# Nanobody mutations against a PqqD family protein

The nanobody covered a mostly helical face of the PqqD family protein from Carnobacterium maltaromaticum. This surface had a hydrophobic patch, a cluster of glutamates and a short stretch of strand leading into a loop.

Target sequence: MDKKLFYIEGKKRLTLLREQNFYICFDPIKLEYFHINVTGAYILYLVSKKCKLDTIVNIFIDEYKIEKNECREIVLSFLDNFPLKNIIYHNLIDNDIYLELPPFK

Starting nanobody (VHH): QWQLVESGGGLVQAGGSLRLSCTASGFSIRFFDSGWYRQTAGNEREWVAFISTSGSTNYADSVKGRFTISRDNAKNTVYLQMNSLKPEDTAVYYCATSHELFDFPLSWGQGTPVTVSS

Predicted starting complex, target first:
């Protein structure tokens, strides 16, 4: 993925800016930056494009040559443990991804 | 429900042994690397042990020779065998899963407390 800058639009905007081989993610609540690697940013980019889970999984199978069930579990595990998952909660509902995750706390 | 649940913690005398278990539900540990971490009050979590999907292991210097990590994919469980326990091993022990494609752990357990008395 070579996207320089993208957003996930919701009640608050999550901003991701590419720096070399990682992304800077702006936390709109704490007003802080943190780093995420290109793999994590790629999942977030596909969420921003309203991709369904199966679409994200199929893209990861093709990109990383990983078995389908493994791809599905790593994508869902990433989203479940993403520090700002509550900011993208509505996006995950709209994409029918949230039903596949544990309830957010 | 997707979770990691640690068990096997408790109170033990110095020189004793404990076996910690970490059981995943809702997902398969066979796809993930796994590790154990520990935390004392007021401090950051300290890495203790690692096991890859292929079974390769690594340990923090403070536990080498005393602790052994293992996995059982059929039981969806990761273990930490702790021998020759010392008072400084007292902590809350956490298991976590990770994957080489990402730069942070993908799942954490709730922790199991271990107290080693002198």
């Amino acid at each position: 993925m070579d996207k320089k800058l993208f957003y996930i639009e919701g009640k608050k905007r999550l901003t991701l800016l590419r720096e070399q081989n990682f992304y800077i993610c702006f936390d709109p609540i704490k007003l802080e930056y943190f780093h995420i690697n290109v793999t994590g940013a790629y999942i977030l980019y596909l969420v921003s494009k309203k991709c369904k889970l199966d679409t994200i999984v199929n893209i990861f199978i093709d990109e990383y040559k990983i078995e389908k069930n493994e791809c599905r579990e790593i994508v869902l595990s990433f989203l479940d443990n993403f520090p700002l998952k509550n900011i993208i909660y509505h996006n995950l509902i709209d994409n029918d991804i949230y039903l596949e995750l544990p309830p957010f706390k | 429900q997707w979770q990691l649940v640690e068990s096997g913690g408790g109170l033990v005398q110095a020189g004793g042994s404990l076996r910690l278990s970490c059981t995943a539900s809702g997902f398969s540990i066979r796809f993930f690397d796994s590790g154990w971490y520990r935390q004392t009050a007021g401090n950051e979590r300290e890495w203790v042990a690692f096991i890859s999907t292929s079974g390769s292991t690594n340990y923090a210097d403070s536990v080498k020779g005393r602790f052994t990590i293992s996995r059982d994919n059929a039981k969806n469980t990761v273990y930490l065998q702790m021998n020759s326990l010392k008072p400084e091993d007292t902590a809350v022990y956490y298991c976590a899963t990770s994957h080489e494609l990402f730069d942070f752990p993908l799942s954490w357990g709730q922790g199991t407390p271990v107290t080693v008395s002198s």

Residues are numbered sequentially along each chain, without an antibody scheme. The binder's CDR1 lay against target Asn69, Glu70 and Glu73, while CDR3 covered target Ile74 and Phe78 and reached Asn37. All structures and binding changes here were computed, not measured. Each mutant was made from the working design, the best so far, and its mutations were kept only where stated.

## F27D, F31R and F102L

Binder Phe27 grazed target Glu73, Phe31 lay against Asn69, Glu70 and Glu73, and Phe102 sat among Thr39, Gly40, Ile43, Ile74 and Phe78. Replacing all three was expected to weaken the complex greatly. No reliable pose emerged, and the cost of the three lost rings could not be apportioned.

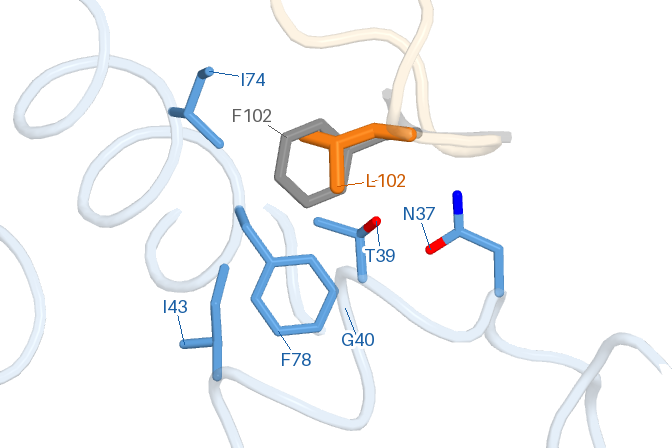
F102L beside target Thr39, Ile74 and Phe78, with the old side chain gray, the new one orange and target residues blue. Only one of the repeated predictions is pictured each time, with dashes for its possible hydrogen bonds; the text follows the consensus of the predictions, so the two can differ.

## L106I

Binder Leu106 rested on target Ser77 and Phe78. Carrying L106I, the modelled complex appeared far less stable than the working design and had no dependable pose. Isoleucine matches leucine in size, so branching next to the backbone probably suited this part of CDR3 poorly.

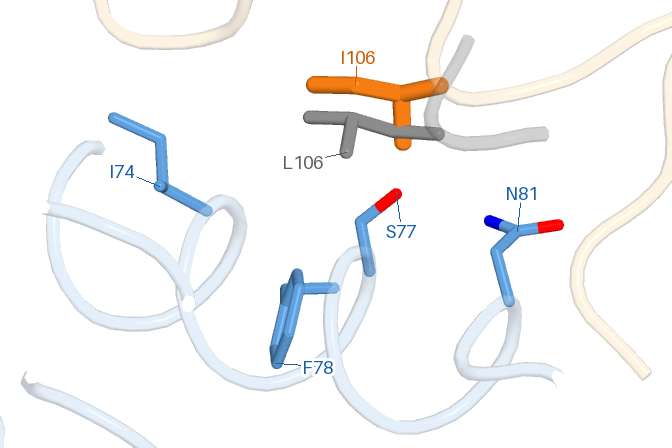
L106I beside target Ser77, Phe78 and Asn81.

## F31N and H99M

Binder Phe31 covered target Asn69, Glu70 and Glu73, while His99 hydrogen-bonded to Glu70 and touched Ile74. The predicted change in binding was a large decrease, and the nanobody could not be placed with confidence. Asparagine offers less packing surface and methionine cannot donate histidine's hydrogen bond, so either may have contributed.

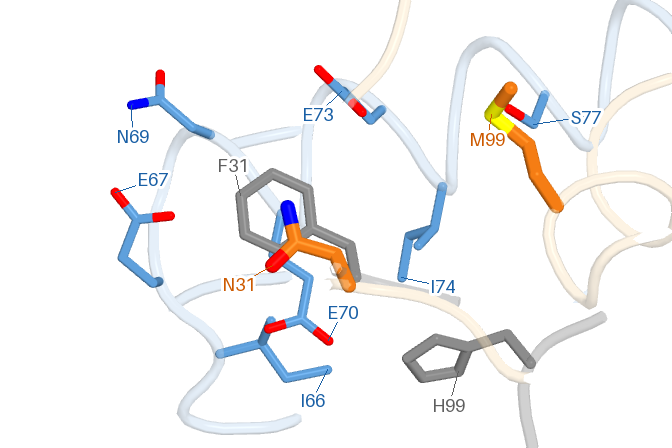
F31N and H99M, overlaid on the earlier pose, near target Glu70, Glu73 and Ile74.

## F31Y, D103G and P105A

Binder Phe31 lay on the target's acidic helix, Asp103 bonded to the backbone of target Asn37, and the Pro105 backbone bonded to target Asn81. Calculations indicated that these mutations strongly disfavored complex formation, leaving the pose uncertain. Adding glycine and removing proline may have loosened CDR3, though no mutation was isolated.

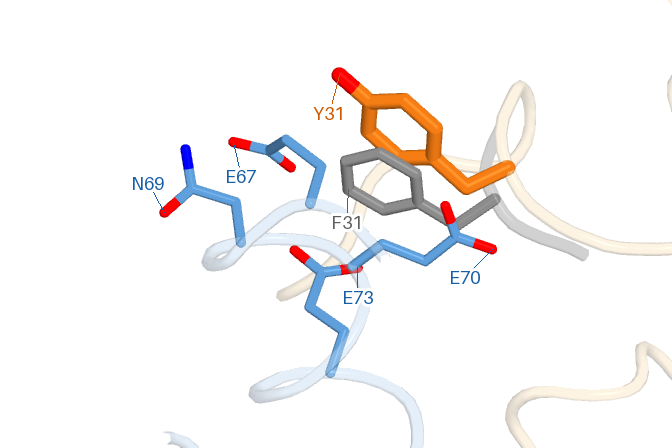
F31Y, overlaid on the earlier pose, near target Asn69, Glu70 and Glu73.

## S28T and F31Y

Binder Ser28 made a backbone hydrogen bond to target Glu73, which Phe31 also touched. Following these mutations, the target was predicted to be bound better than by the working design. Thr28 added a side-chain bond to Glu73 and Tyr31 preserved the ring's contacts, although His99 lost its bond to target Glu70. The added bond may have helped, and tyrosine alone now seemed an unlikely cause of the previous loss. Both mutations were carried forward.

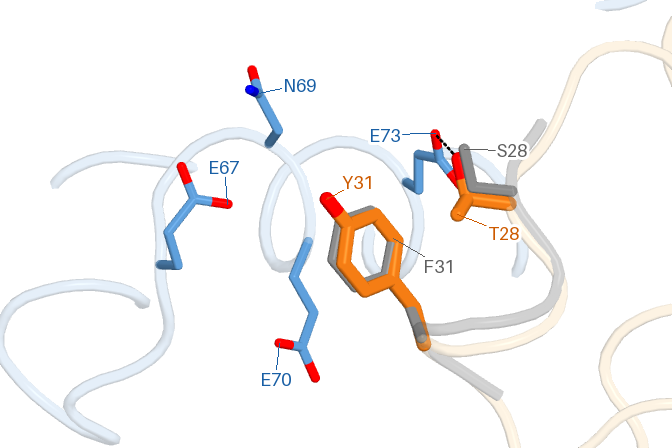
S28T and F31Y beside target Asn69, Glu70 and Glu73.

## F27N and F102Y

Binder Phe27 only brushed target Glu73, whereas Phe102 occupied the hydrophobic patch. The pair was expected to weaken the complex severely, and no trustworthy pose was found. A buried hydroxyl at 102 could have been costly, or Phe27 may have supported the shape of CDR1.

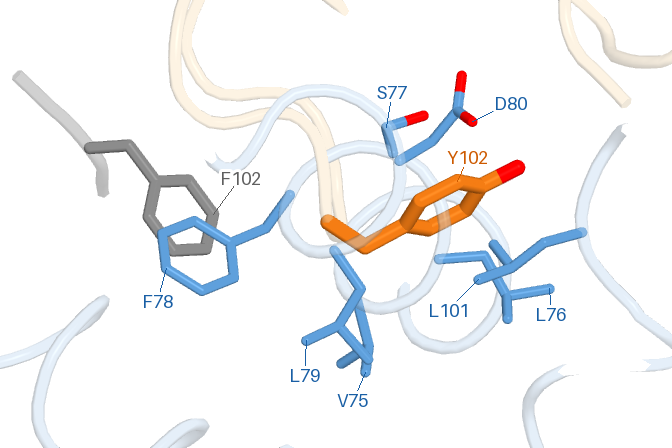
F102Y, overlaid on the earlier pose, with target Ser77 and Phe78.

## F27I, L101H and L106F

Binder Phe27 skimmed target Glu73, and Leu106 lay on Ser77 and Phe78. Leu101 touched target Tyr64 and made backbone bonds to Asn37 and Thr39. With these mutations, the computed complex appeared much less stable than the working design. Its geometry was unresolved, but rings may have fitted poorly where the leucines had been.

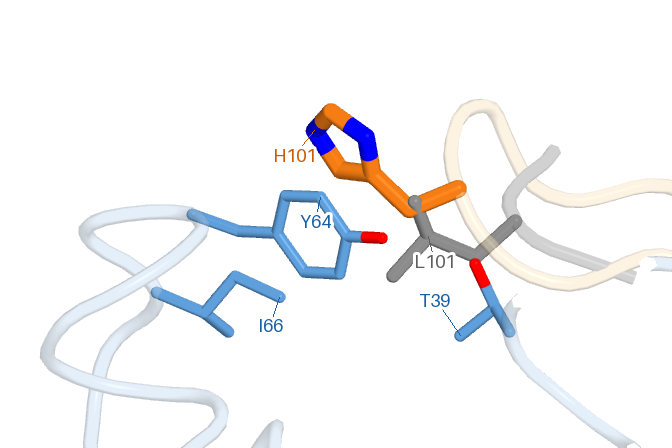
L101H beside target Thr39, Tyr64 and Ile66.

## Y31S and P105H

Binder Tyr31 covered target Asn69, Glu70 and Glu73, and the Pro105 backbone bonded to Asn81. Predicted binding fell sharply, with no settled pose. Lost aromatic packing and a less constrained CDR3 were both plausible causes.

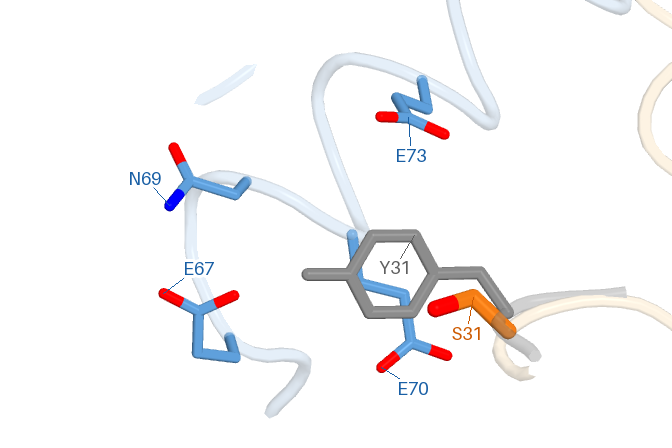
Y31S, overlaid on the earlier pose, near target Asn69, Glu70 and Glu73.

## H99M, F102L and F104H

Binder His99 touched target Ile74, Phe102 filled the hydrophobic patch, and Phe104 met Ile36, Phe78 and Asn81. Calculations indicated that this mutant was far less able to form the complex, and its contacts could not be assigned. H99M and F102L had each appeared in an earlier weakened mutant, but neither was tested alone, and polar His104 might also have suited the patch poorly.

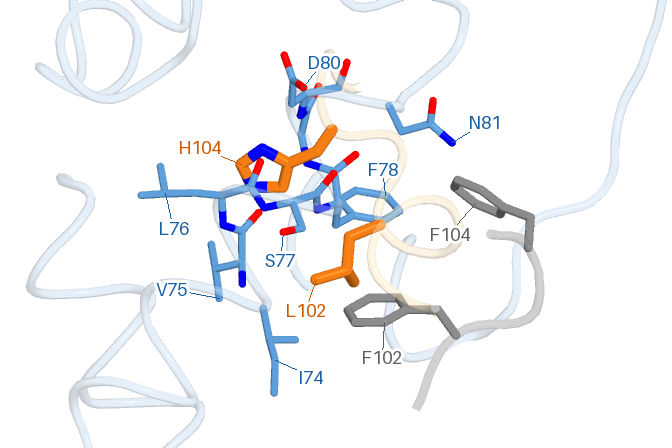
F102L and F104H, overlaid on the earlier pose, with target Ile74, Phe78 and Asn81.

## E100R

Binder Glu100 had no lasting contact with the target. After E100R, the target was predicted to be held better than by the working design. Arg100 lightly touched target Tyr64 and Ile66, and His99 regained its bond to Glu70. With so little direct contact, reversing the charge near an acidic surface was a likely explanation. E100R joined the working design.

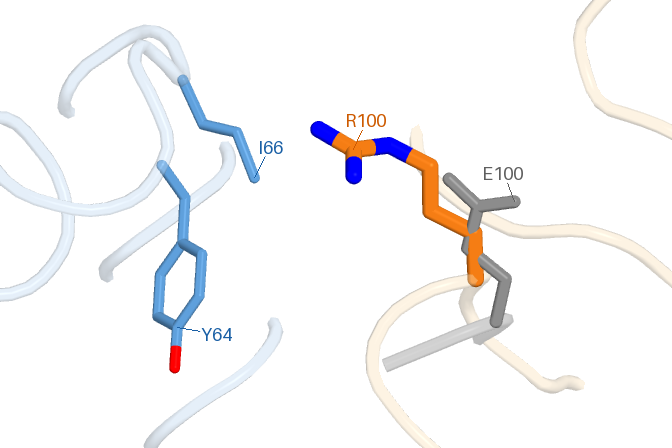
E100R beside target Tyr64 and Ile66.

## S34V, F102I and F104I

Binder Ser34 made no persistent contact. Phe102 touched target Thr39, Ile43, Ile74 and Phe78, and Phe104 now met Ile36, Asn37 and Phe78. Carrying all three mutations, the modelled complex appeared more stable than the working design, and they were kept.

Ile102 retained target Thr39, Ile74 and Phe78, Ile104 lay against Phe78 and Asn81, and Asp103 gained contact with Ile36. Binder Phe32, Leu101 and Leu106 each lost some packing, so the contacts did not readily explain the gain. The three β-branched residues may have steadied the loops.

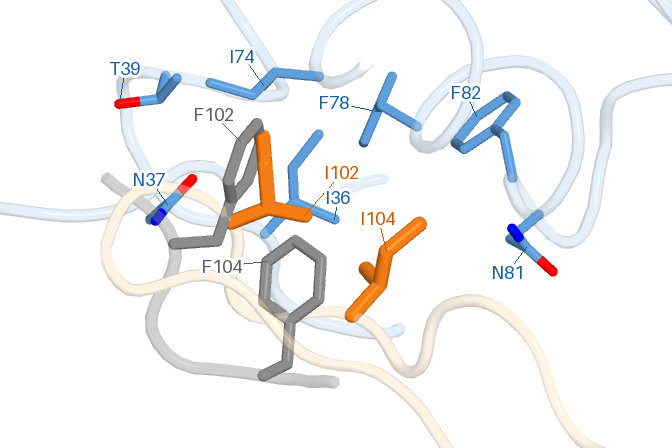
F102I and F104I beside target Thr39, Ile74, Phe78 and Asn81.

## R30I, H99D and P105T

Binder Arg30 formed a salt bridge with target Glu67, His99 bonded to Glu70 and touched Ile74, and Pro105 grazed Asn81. The computed change in binding was a steep decrease, without a credible pose. Removing a positive charge and adding a negative one probably worked against the target's glutamates, although P105T could also have mattered.

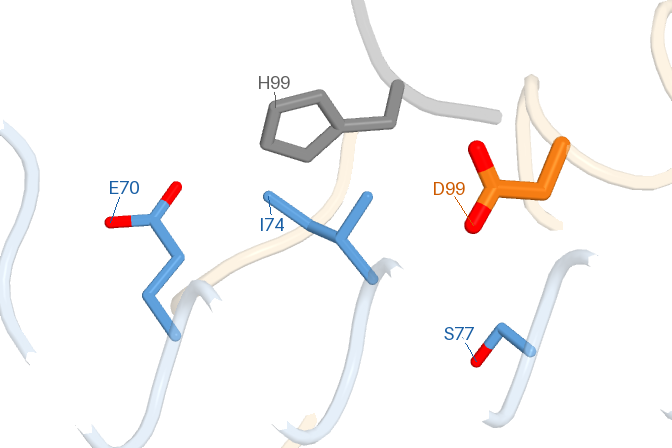
H99D, overlaid on the earlier pose, near target Glu70 and Ile74.

## D103P

Binder Asp103 touched target Ile36 and Asn37 and bonded to the Asn37 backbone. Calculations indicated that D103P strongly disfavored complex formation, and no clear pose remained. Proline cannot make that side-chain bond and may also have distorted CDR3.

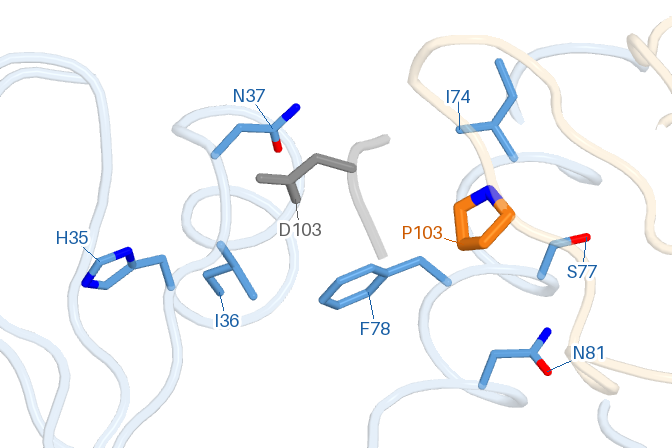
D103P, overlaid on the earlier pose, with target His35, Ile36 and Asn37.

## Y31G and L101W

Binder Tyr31 by now hydrogen-bonded to target Glu67 as well as covering the helix. Leu101 still touched target Tyr64 and held Asn37 and Thr39 through its backbone. Following these mutations, the target was predicted to be bound far worse, in no well-defined orientation. Glycine removed the whole side chain at 31, and tryptophan may have been too bulky at 101.

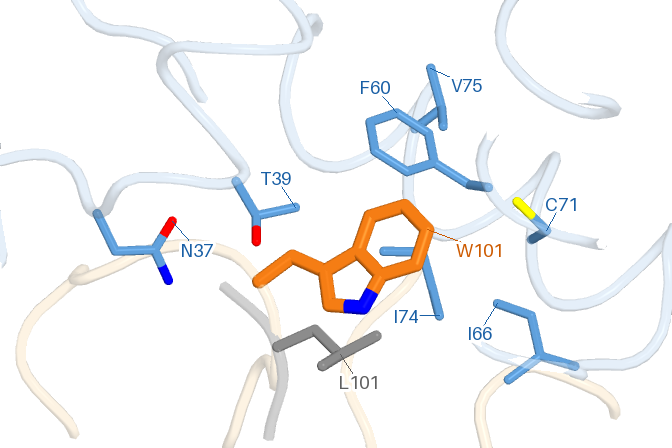
L101W with target Asn37, Thr39 and Ile66.

## S107T

Binder Ser107 made only glancing contact with target Asn81. S107T was expected to leave the complex essentially unchanged. Thr107 brushed target Ser77 and Asn81, probably too peripherally for an extra methyl group to matter. The working design kept serine.

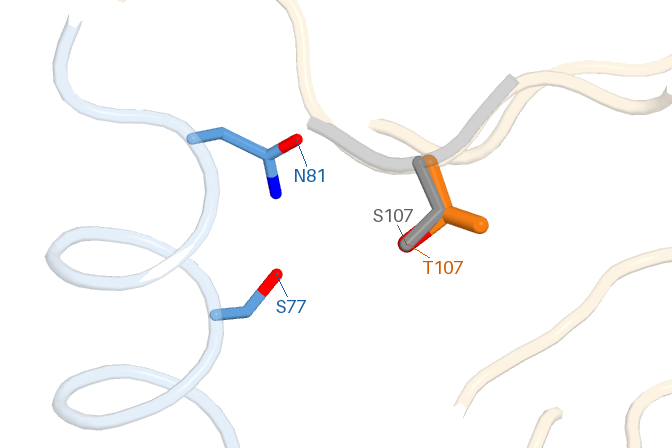
S107T beside target Ser77 and Asn81.

## Y31F and I102F

These mutations restored two starting residues, where binder Tyr31 bonded to target Glu67 and Ile102 touched Thr39, Ile74 and Phe78. The modelled complex appeared less stable than the working design. Phe31 lost Glu67, while Phe102 regained target Ile43. Binder Phe32 and Leu106 recovered packing, but Asp103 lost target Ile36 and Ile104 lost Phe78 and Asn81. The missing hydroxyl, or a larger ring displacing its neighbors, could have been responsible.

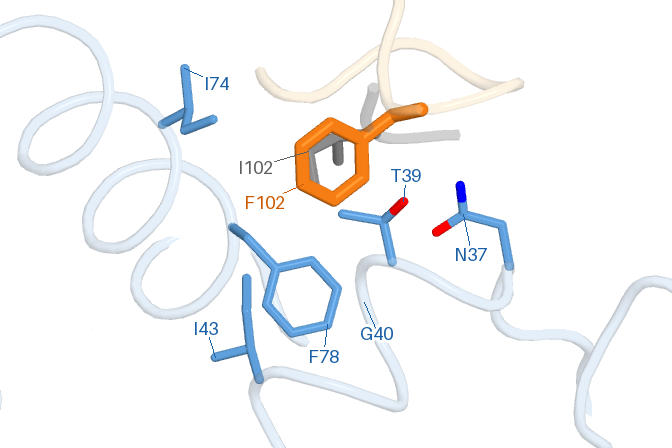
I102F beside target Thr39, Ile43, Ile74 and Phe78.

## T28I and Y31V

Binder Thr28 held target Glu73 through both backbone and side chain, and Tyr31 spanned Glu67, Asn69, Glu70 and Glu73. Predicted binding decreased greatly. Ile28 scarcely reached Glu73, Val31 kept only Glu70 and Glu73, and binder Arg30 lost its salt bridge to Glu67. Side chains without hydroxyls apparently could not sustain this polar network.

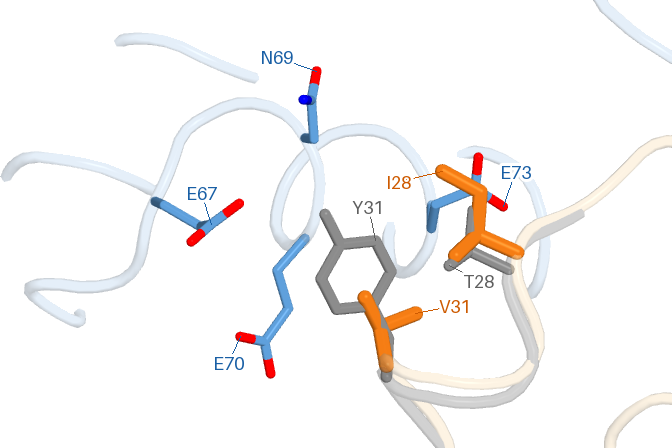
T28I and Y31V beside target Glu67, Glu70 and Glu73.

## T28N, Y31S and D103L

Binder Thr28, Tyr31 and Asp103 hydrogen-bonded to target Glu73, Glu67 and Asn37, respectively. Calculations indicated that replacing them heavily disfavored complex formation. No reliable placement was obtained, perhaps because anchors in both loops were disturbed at once.

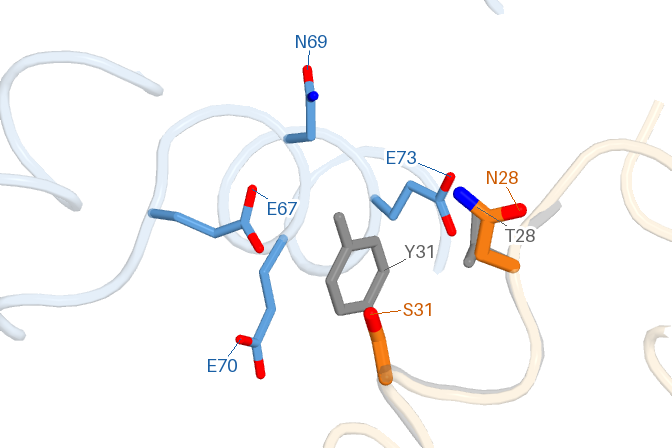
T28N and Y31S, overlaid on the earlier pose, near target Glu67 and Glu73.

## The design with S28T, F31Y, S34V, E100R, F102I and F104I

The best design overall carried these six mutations. It was predicted to bind far better than the starting nanobody, and its interface was modelled with confidence.

Final sequence: QWQLVESGGGLVQAGGSLRLSCTASGFTIRYFDVGWYRQTAGNEREWVAFISTSGSTNYADSVKGRFTISRDNAKNTVYLQMNSLKPEDTAVYYCATSHRLIDIPLSWGQGTPVTVSS

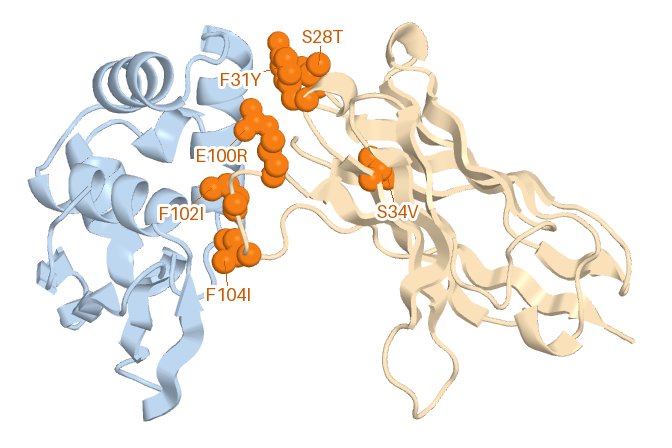
The final complex, with the target pale blue, the binder pale orange and side chains that differ from the start as orange spheres.

## What the predictions favored

Against the target's glutamates, the predictions favored hydrogen-bond donors and positive charge. Binder Thr28 paired with target Glu73, Arg30 and Tyr31 with Glu67, and His99 with Glu70, while arginine was preferred to glutamate at binder position 100.

On the hydrophobic patch around target Ile74 and Phe78, they favored compact isoleucines at binder positions 102 and 104, introduced together with Val34. Binder Leu101 and Asp103 anchored CDR3 at target Asn37, and binder Trp2, Phe32 and Leu106 gathered around target Ser77.

The clearest things to avoid were proline at binder position 103 and isoleucine at 106, each tested alone. Combined mutants also argued, less directly, against losing the ring at 27 or 31, replacing Thr28, His99 or Pro105, enlarging Leu101, and placing leucine at 102 or polar groups on the hydrophobic patch.